How does a helix hold on to a β-sheet whose exposed hydrophobic side chains lie among charged ones? A binder has to cover the nonpolar surface while accommodating the acids and bases around it. That is the problem posed by this site on the acyl-coenzyme A thioesterase PaaI from Gammaproteobacteria.

The target sequence is: MSTNAWDNARLMYARDNCAKQMGIEVIEMGDGFAMLTMTITDAMLNGHQTCHGGQLFTLADTAFAYACNSQGLAAVASGCSIEFLRPGKAGDRLKAVARVRQQGRQTGVYDIEIINQDEKTLALFRGRAHRIGTTLSGEKL

The starting design, a minibinder of 83 residues, is: SKEEARRRRLEDLAFALRSHYRIFKKEKTETSQDRLVGAAIKLAEEMGMGLKESIIAIYERISPDLKEEAKRLYKIVMKRLNQ

Backbone model:
Amino acid sequence: MSTNAWDNARLMYARDNCAKQMGIEVIEMGDGFAMLTMTITDAMLNGHQTCHGGQLFTLADTAFAYACNSQGLAAVASGCSIEFLRPGKAGDRLKAVARVRQQGRQTGVYDIEIINQDEKTLALFRGRAHRIGTTLSGEKL
Amino acid sequence: SKEEARRRRLEDLAFALRSHYRIFKKEKTETSQDRLVGAAIKLAEEMGMGLKESIIAIYERISPDLKEEAKRLYKIVMKRLNQ
Repeated sequence: MSTNAWDNARLMYARDNCAKQMGIEVIEMGDGFAMLTMTITDAMLNGHQTCHGGQLFTLADTAFAYACNSQGLAAVASGCSIEFLRPGKAGDRLKAVARVRQQGRQTGVYDIEIINQDEKTLALFRGRAHRIGTTLSGEKL
Repeated sequence: SKEEARRRRLEDLAFALRSHYRIFKKEKTETSQDRLVGAAIKLAEEMGMGLKESIIAIYERISPDLKEEAKRLYKIVMKRLNQ
């Protein structure tokens, strides 16, 4: 088990086909903290020519996953909410900033903010994570 | 290209600096301050400039009126480094 947040992020990213396909990159890691980037592509647009809400949800959920698994204890989402505040447009360079608000032994609450290149907030996401009793590599605790 | 990659690294580092400053102002924890310090150091190294100069340069590019805000950020960084 690794306690280094970057090592844990690298372990997760190596198998994260979704993040790779969306062009999501991790640019900073810390304990209960992750900062990720994504550029909105034409393939992500809905019929109104704005970024599909599901794409923004996936970015936020990904940032949440990296933050809640950052300390090497495997965790899964047990609930979340998202508020969509501003549309995203093709070419927007997004940052997702995930940070722990409260962490107990098994349950943690995390806030994620998606911000565009003009520092306007596109979405606010709150996730509840449940530690499942293993390390990220699957070792029982 | 090498120039485009470096410009993108600078953009990410500048964003990280501004983001950590906003977080620190809201939370005022040692953890958020340490992350702000780390972001400032990484930016200065990439720009090849001193801590104060790099912070001021980033904020002045947004608006000349933000020079005093940049100085406040710098003082927060130095307060932690001098502990």

All structures and outcomes here are computed predictions, untested by experiment.

The binder works mainly through helix 1. Its F15 lies against target M35, K95 and I115, while its D12 pairs with target K95 and its E27 with target R99 and R101. Each mutant is made from, and compared with, the current lead, initially the starting design. Substitutions are always in the binder.

F15P/E27K gives a large predicted loss. No reliable placement is found for the mutant, so only the old contacts can guide us. Proline removes an aromatic ring and tends to break helices, while lysine reverses a charge facing target R99 and R101. Either could be responsible.

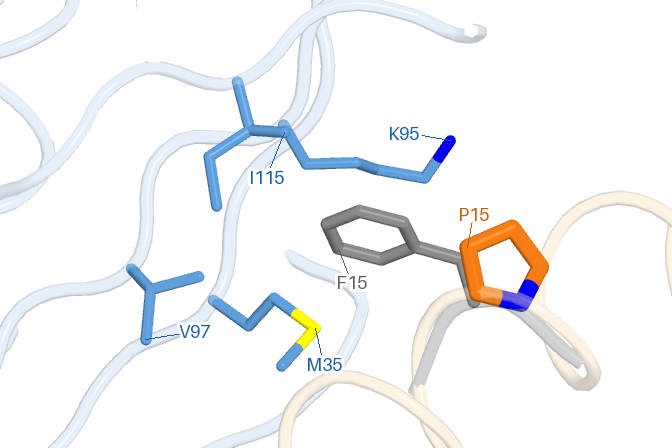
F15P overlaid on the earlier design's pose near target M35, K95, V97 and I115, with the old side chain gray, the new one orange and target residues blue. Dashes in these pictures mark polar contacts in a single prediction; some don't hold up in repeat predictions, and the text doesn't count them.

D12K is predicted to destabilize the complex severely. The aspartate touches target I27 and forms a salt bridge with K95; with lysine, the binding mode becomes uncertain. Exchanging attraction for repulsion is the likely cause.

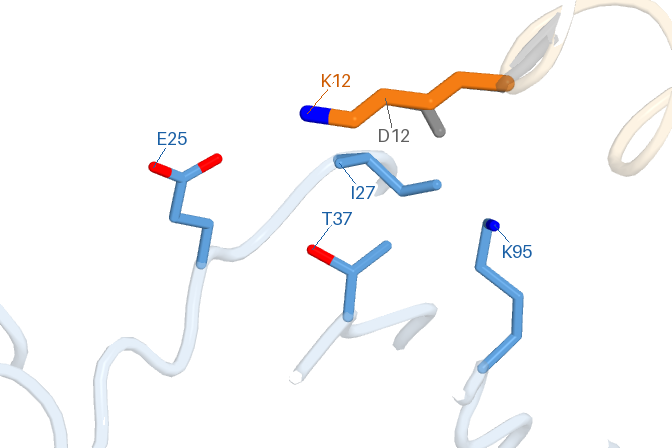
D12K overlaid on the earlier design's pose, with target E25, I27, T37 and K95.

F15Y brings a large predicted loss. Tyrosine adds only a hydroxyl to the ring that meets target M35, K95 and I115, yet the mutant cannot be placed with confidence. Perhaps there is little room for that group, or it sheds water without finding a hydrogen-bond partner.

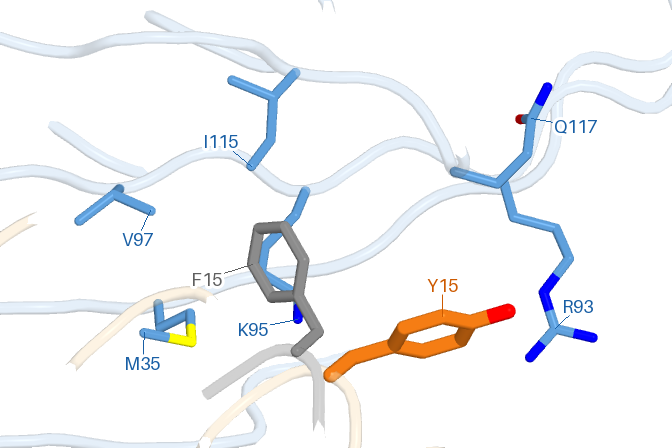
F15Y among target residues including M35, K95, V97 and I115.

For F15S/E27K, the prediction is a large loss. Serine is too small and polar to replace the ring against target M35 and I115, and lysine would face the target's arginines. With no dependable structure and both changed together, their shares are unknown.

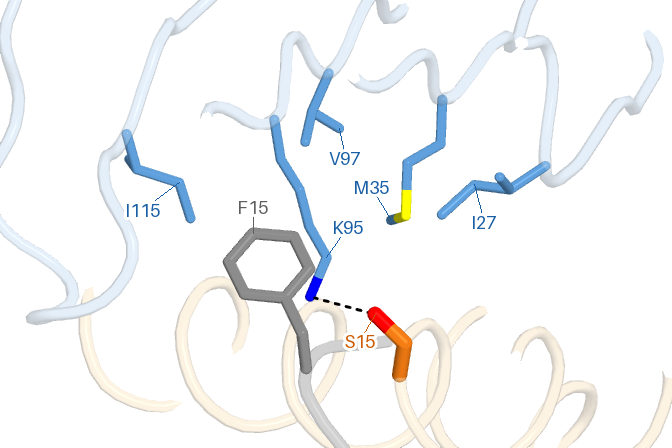
F15S with target I27, M35, K95, V97 and I115.

R8L is predicted to stabilize the complex. This helix 1 position gives up a salt bridge to target E25 and instead rests against target R93. Binder D12 also gains a salt bridge to R93 and packing against K95. Exposed ion pairs are often worth little in water, so the new arrangement plausibly outweighs the old one. R8L becomes the current lead.

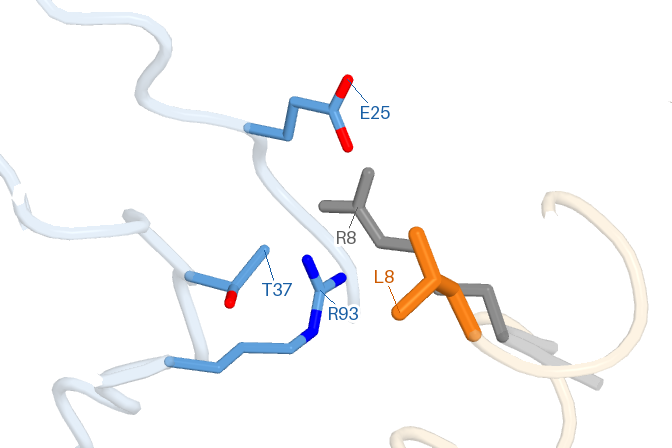
R8L with target E25, T37 and R93.

G38R leaves the prediction essentially unchanged. Neither glycine nor arginine at this helix 2 position keeps a contact with the target, and the substitution is not retained.

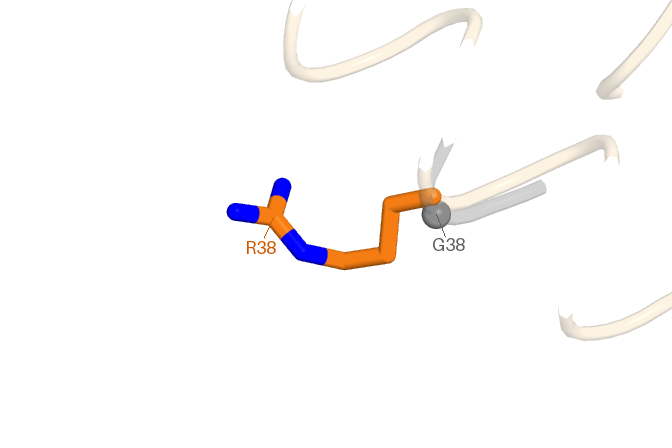
G38R, with no target residue near enough to draw.

L81Y produces a predicted loss. The position is in helix 4, and neither side chain engages the target consistently, so the contacts do not explain the result. Leucine stays.

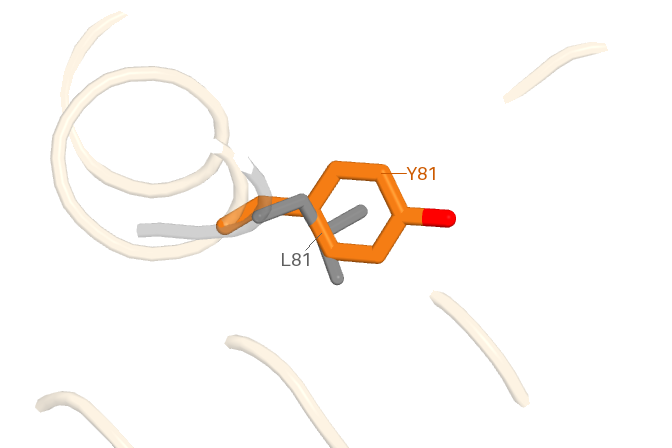
L81Y, with no target residue within drawing range.

L8I/D12E is predicted to be strongly destabilizing. In the current lead, L8 and D12 both engage target R93, and D12 also meets I27 and K95; the mutant has no trustworthy placement. Both substitutions look conservative, but isoleucine branches closer to the backbone and glutamate carries its charge farther out. Either might upset the local geometry.

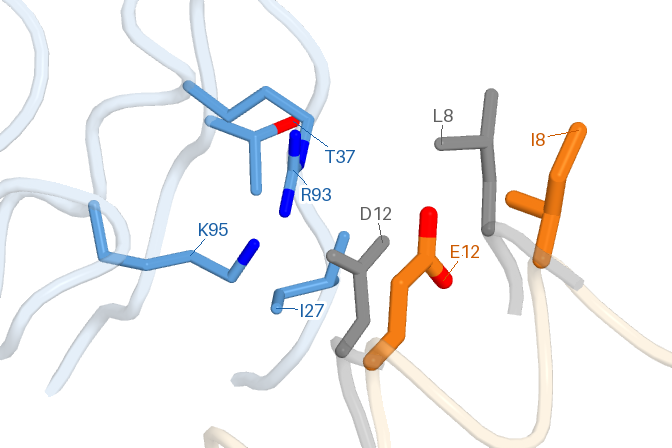
L8I/D12E with target I27, T37, R93 and K95.

E27K alone causes a large predicted loss. Lysine cannot replace the salt bridges to target R99 and R101 and presumably repels both, and no convincing complex emerges. This substitution could therefore have accounted for the earlier double mutants containing it, which tell us little about proline or serine at position 15.

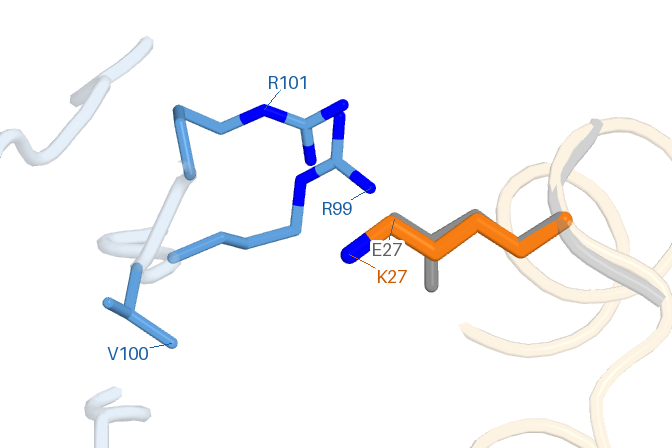
E27K overlaid on the earlier design's pose, beside target R99, V100 and R101.

S19Y/E60D yields a predicted gain. On helix 1, serine only grazes target M35 and V97, whereas tyrosine covers M35, V97 and I115 and hydrogen-bonds to R99. Binder F15 gives up contact with target V97. Tyrosine seems suited to this boundary, with a ring for the nonpolar patch and a hydroxyl for its edge. Position 60, in helix 3, has no lasting target contact before or after, so S19Y is the likelier contributor, though it is not tested alone. Both substitutions join R8L in the current lead.

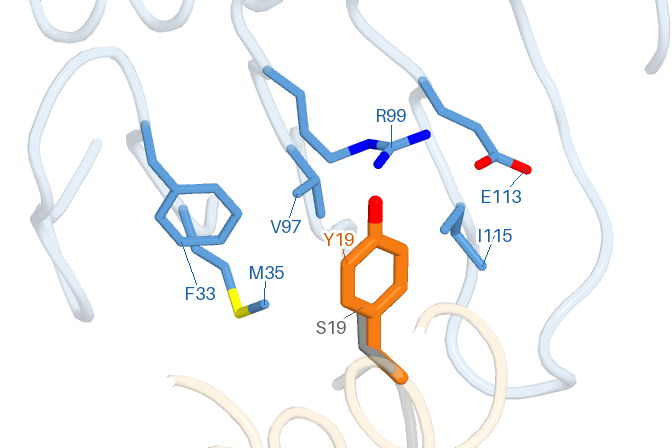
S19Y with target F33, M35, V97, R99, E113 and I115.

L8K is predicted to be roughly neutral. Lysine lies against target R93 as leucine does, despite bringing like charges close. Its methylene chain may supply similar packing, which suggests that the benefit of R8L is not simply removal of a positive charge. The current lead keeps leucine.

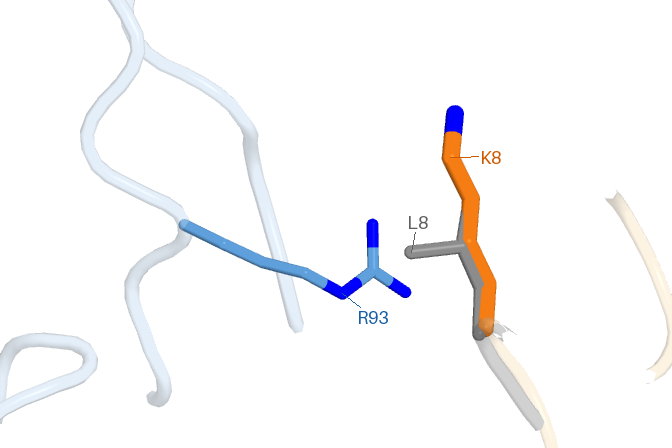
L8K beside target R93.

With Y19I comes a predicted loss. Isoleucine still contacts target M35, V97 and I115 and adds K95, but cannot hydrogen-bond to R99. Its neighbors shift too: binder F15 leaves target M35 and picks up N116 and E119, binder H20 gains M35, and binder D12 loses I27. Hydrophobicity alone appears insufficient, and tyrosine's shape or hydroxyl probably matters.

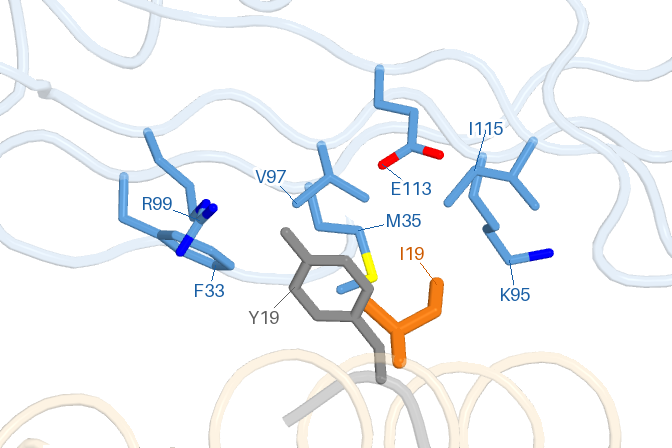
Y19I among target residues including M35, V97, R99 and I115.

Q33R makes no appreciable difference to the prediction. This helix 2 position has no persistent partner on the target with either side chain, and glutamine is kept.

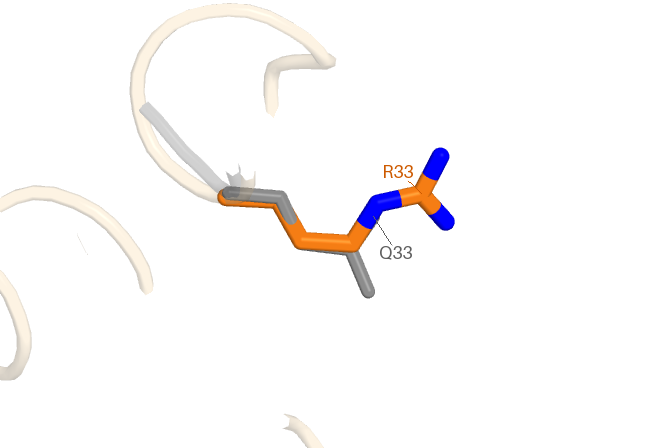
Q33R, with no target residue close enough to appear.

D12Y is predicted to destabilize the complex. Tyrosine spreads across target I27, T37, R93 and K95 but forfeits the aspartate's salt bridges to R93 and K95. Binder E11 now pairs with target R93, and binder F15 reaches target E119. The added contacts apparently do not make up for a well-placed negative charge.

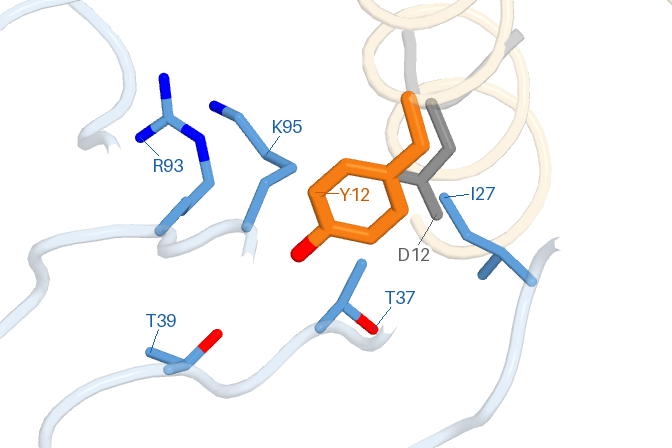
D12Y with target I27, T37, T39, R93 and K95.

R22A comes out about level with the current lead. Although this helix 1 arginine pairs with target E119 in the starting design, by now it only brushes E113 and I115. Alanine makes no regular contact, but there seems little to lose. It is not carried forward.

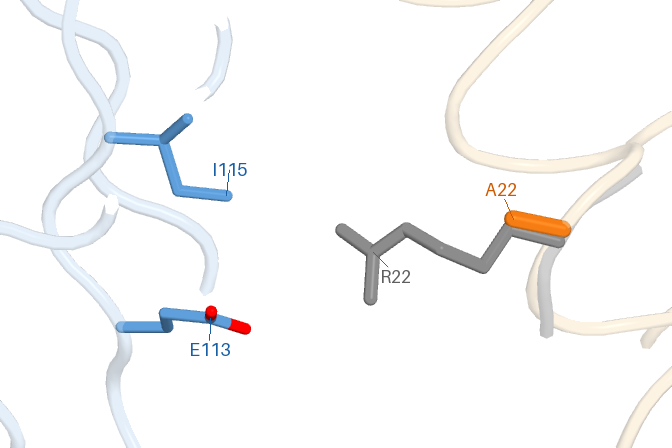
R22A near target E113 and I115.

D12E/F15W results in a predicted loss. Glutamate still touches target I27, but loses the salt bridges to R93 and K95 and approaches the like-charged E25. Tryptophan keeps phenylalanine's target partners, adding V97 and a hydrogen bond to E119, while binder L8 parts from target R93. The displaced acid is a plausible cause, but the bulkier ring cannot be excluded.

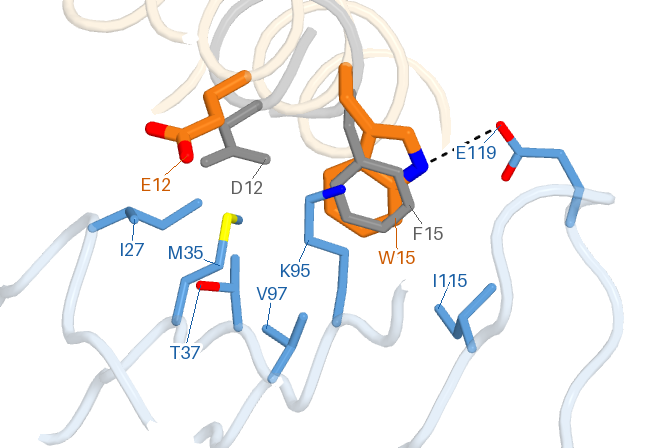
D12E/F15W among target residues including I27, M35, K95 and E119.

F15Y/K42Y is predicted to weaken the complex. Binder Y15 retains target M35 and K95 but trades I115 for E119, and binder Y19 gains target F33 while losing its hydrogen bond to R99. In helix 2, position 42 merely exchanges a glancing contact with target E28 for one with W6. The earlier result for F15Y alone points to position 15, although the loss is smaller here, in a different background.

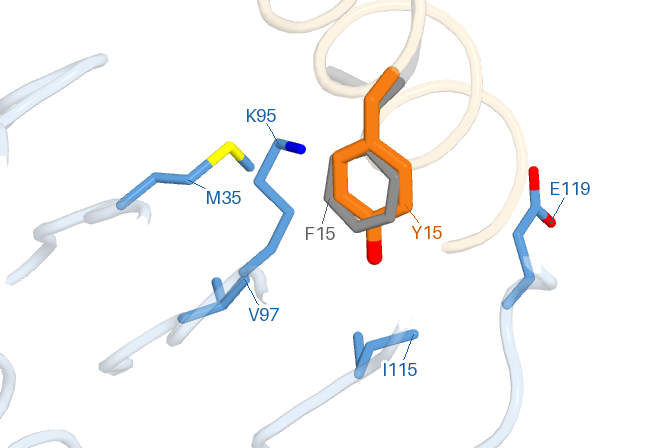
F15Y with target M35, K95, V97, I115 and E119.

F15R/Y19Q leads to a large predicted loss. Both rings that cover target M35 and I115 give way to flexible, polar side chains, and the binder's position can no longer be assigned reliably. Loss of hydrophobic cover is a reasonable inference, and arginine may also repel target K95, but the effects cannot be separated.

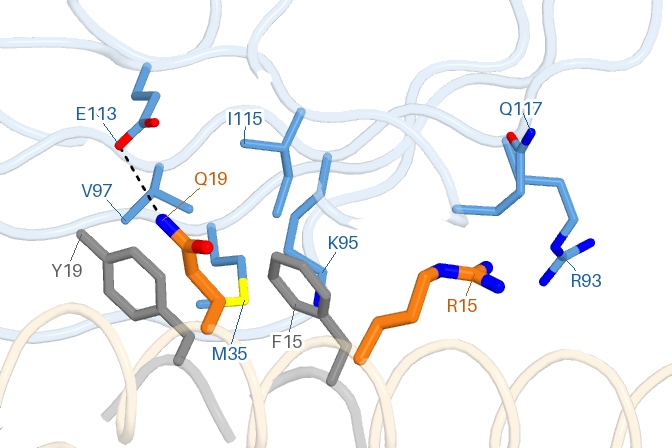
F15R/Y19Q among target residues including M35, K95, V97 and I115.

The best design overall is R8L/S19Y/E60D, with a large predicted gain over the start and a confidently modelled interface. Its sequence is: SKEEARRLRLEDLAFALRYHYRIFKKEKTETSQDRLVGAAIKLAEEMGMGLKESIIAIYDRISPDLKEEAKRLYKIVMKRLNQ

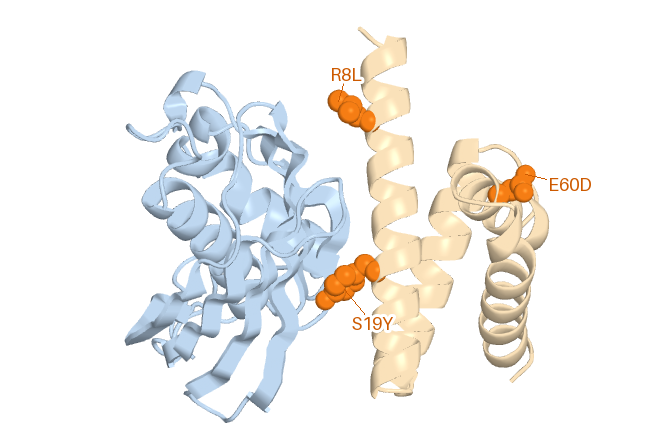
The whole final complex, with the target pale blue, the binder pale orange and the side chains of R8L/S19Y/E60D as orange spheres.

For this target, the predictions favor a helix with an aromatic center flanked by acids. Binder F15 and Y19 cover the target patch formed by M35, V97 and I115, with phenylalanine preferred at 15 and a tyrosine that also reaches target R99 at 19. On one side, aspartate at 12 pairs with target R93 and K95; on the other, glutamate at 27 pairs with R99 and R101. Position 8 favors a side chain that lies along target R93, with leucine and lysine performing alike. Binder A16, R18, H20, I23 and R35 complete the modelled interface, but their preferences are unexplored.

The predictions argue most strongly against positive charge at 12 or 27, and also against tyrosine at 12 or 15 and isoleucine at 19. Glutamate at 12 is suspect, though it appears only in double mutants. Changes at 22, 33 and 38 bring no expected benefit, and the loss with L81Y cautions that a position without target contacts is not necessarily free to vary.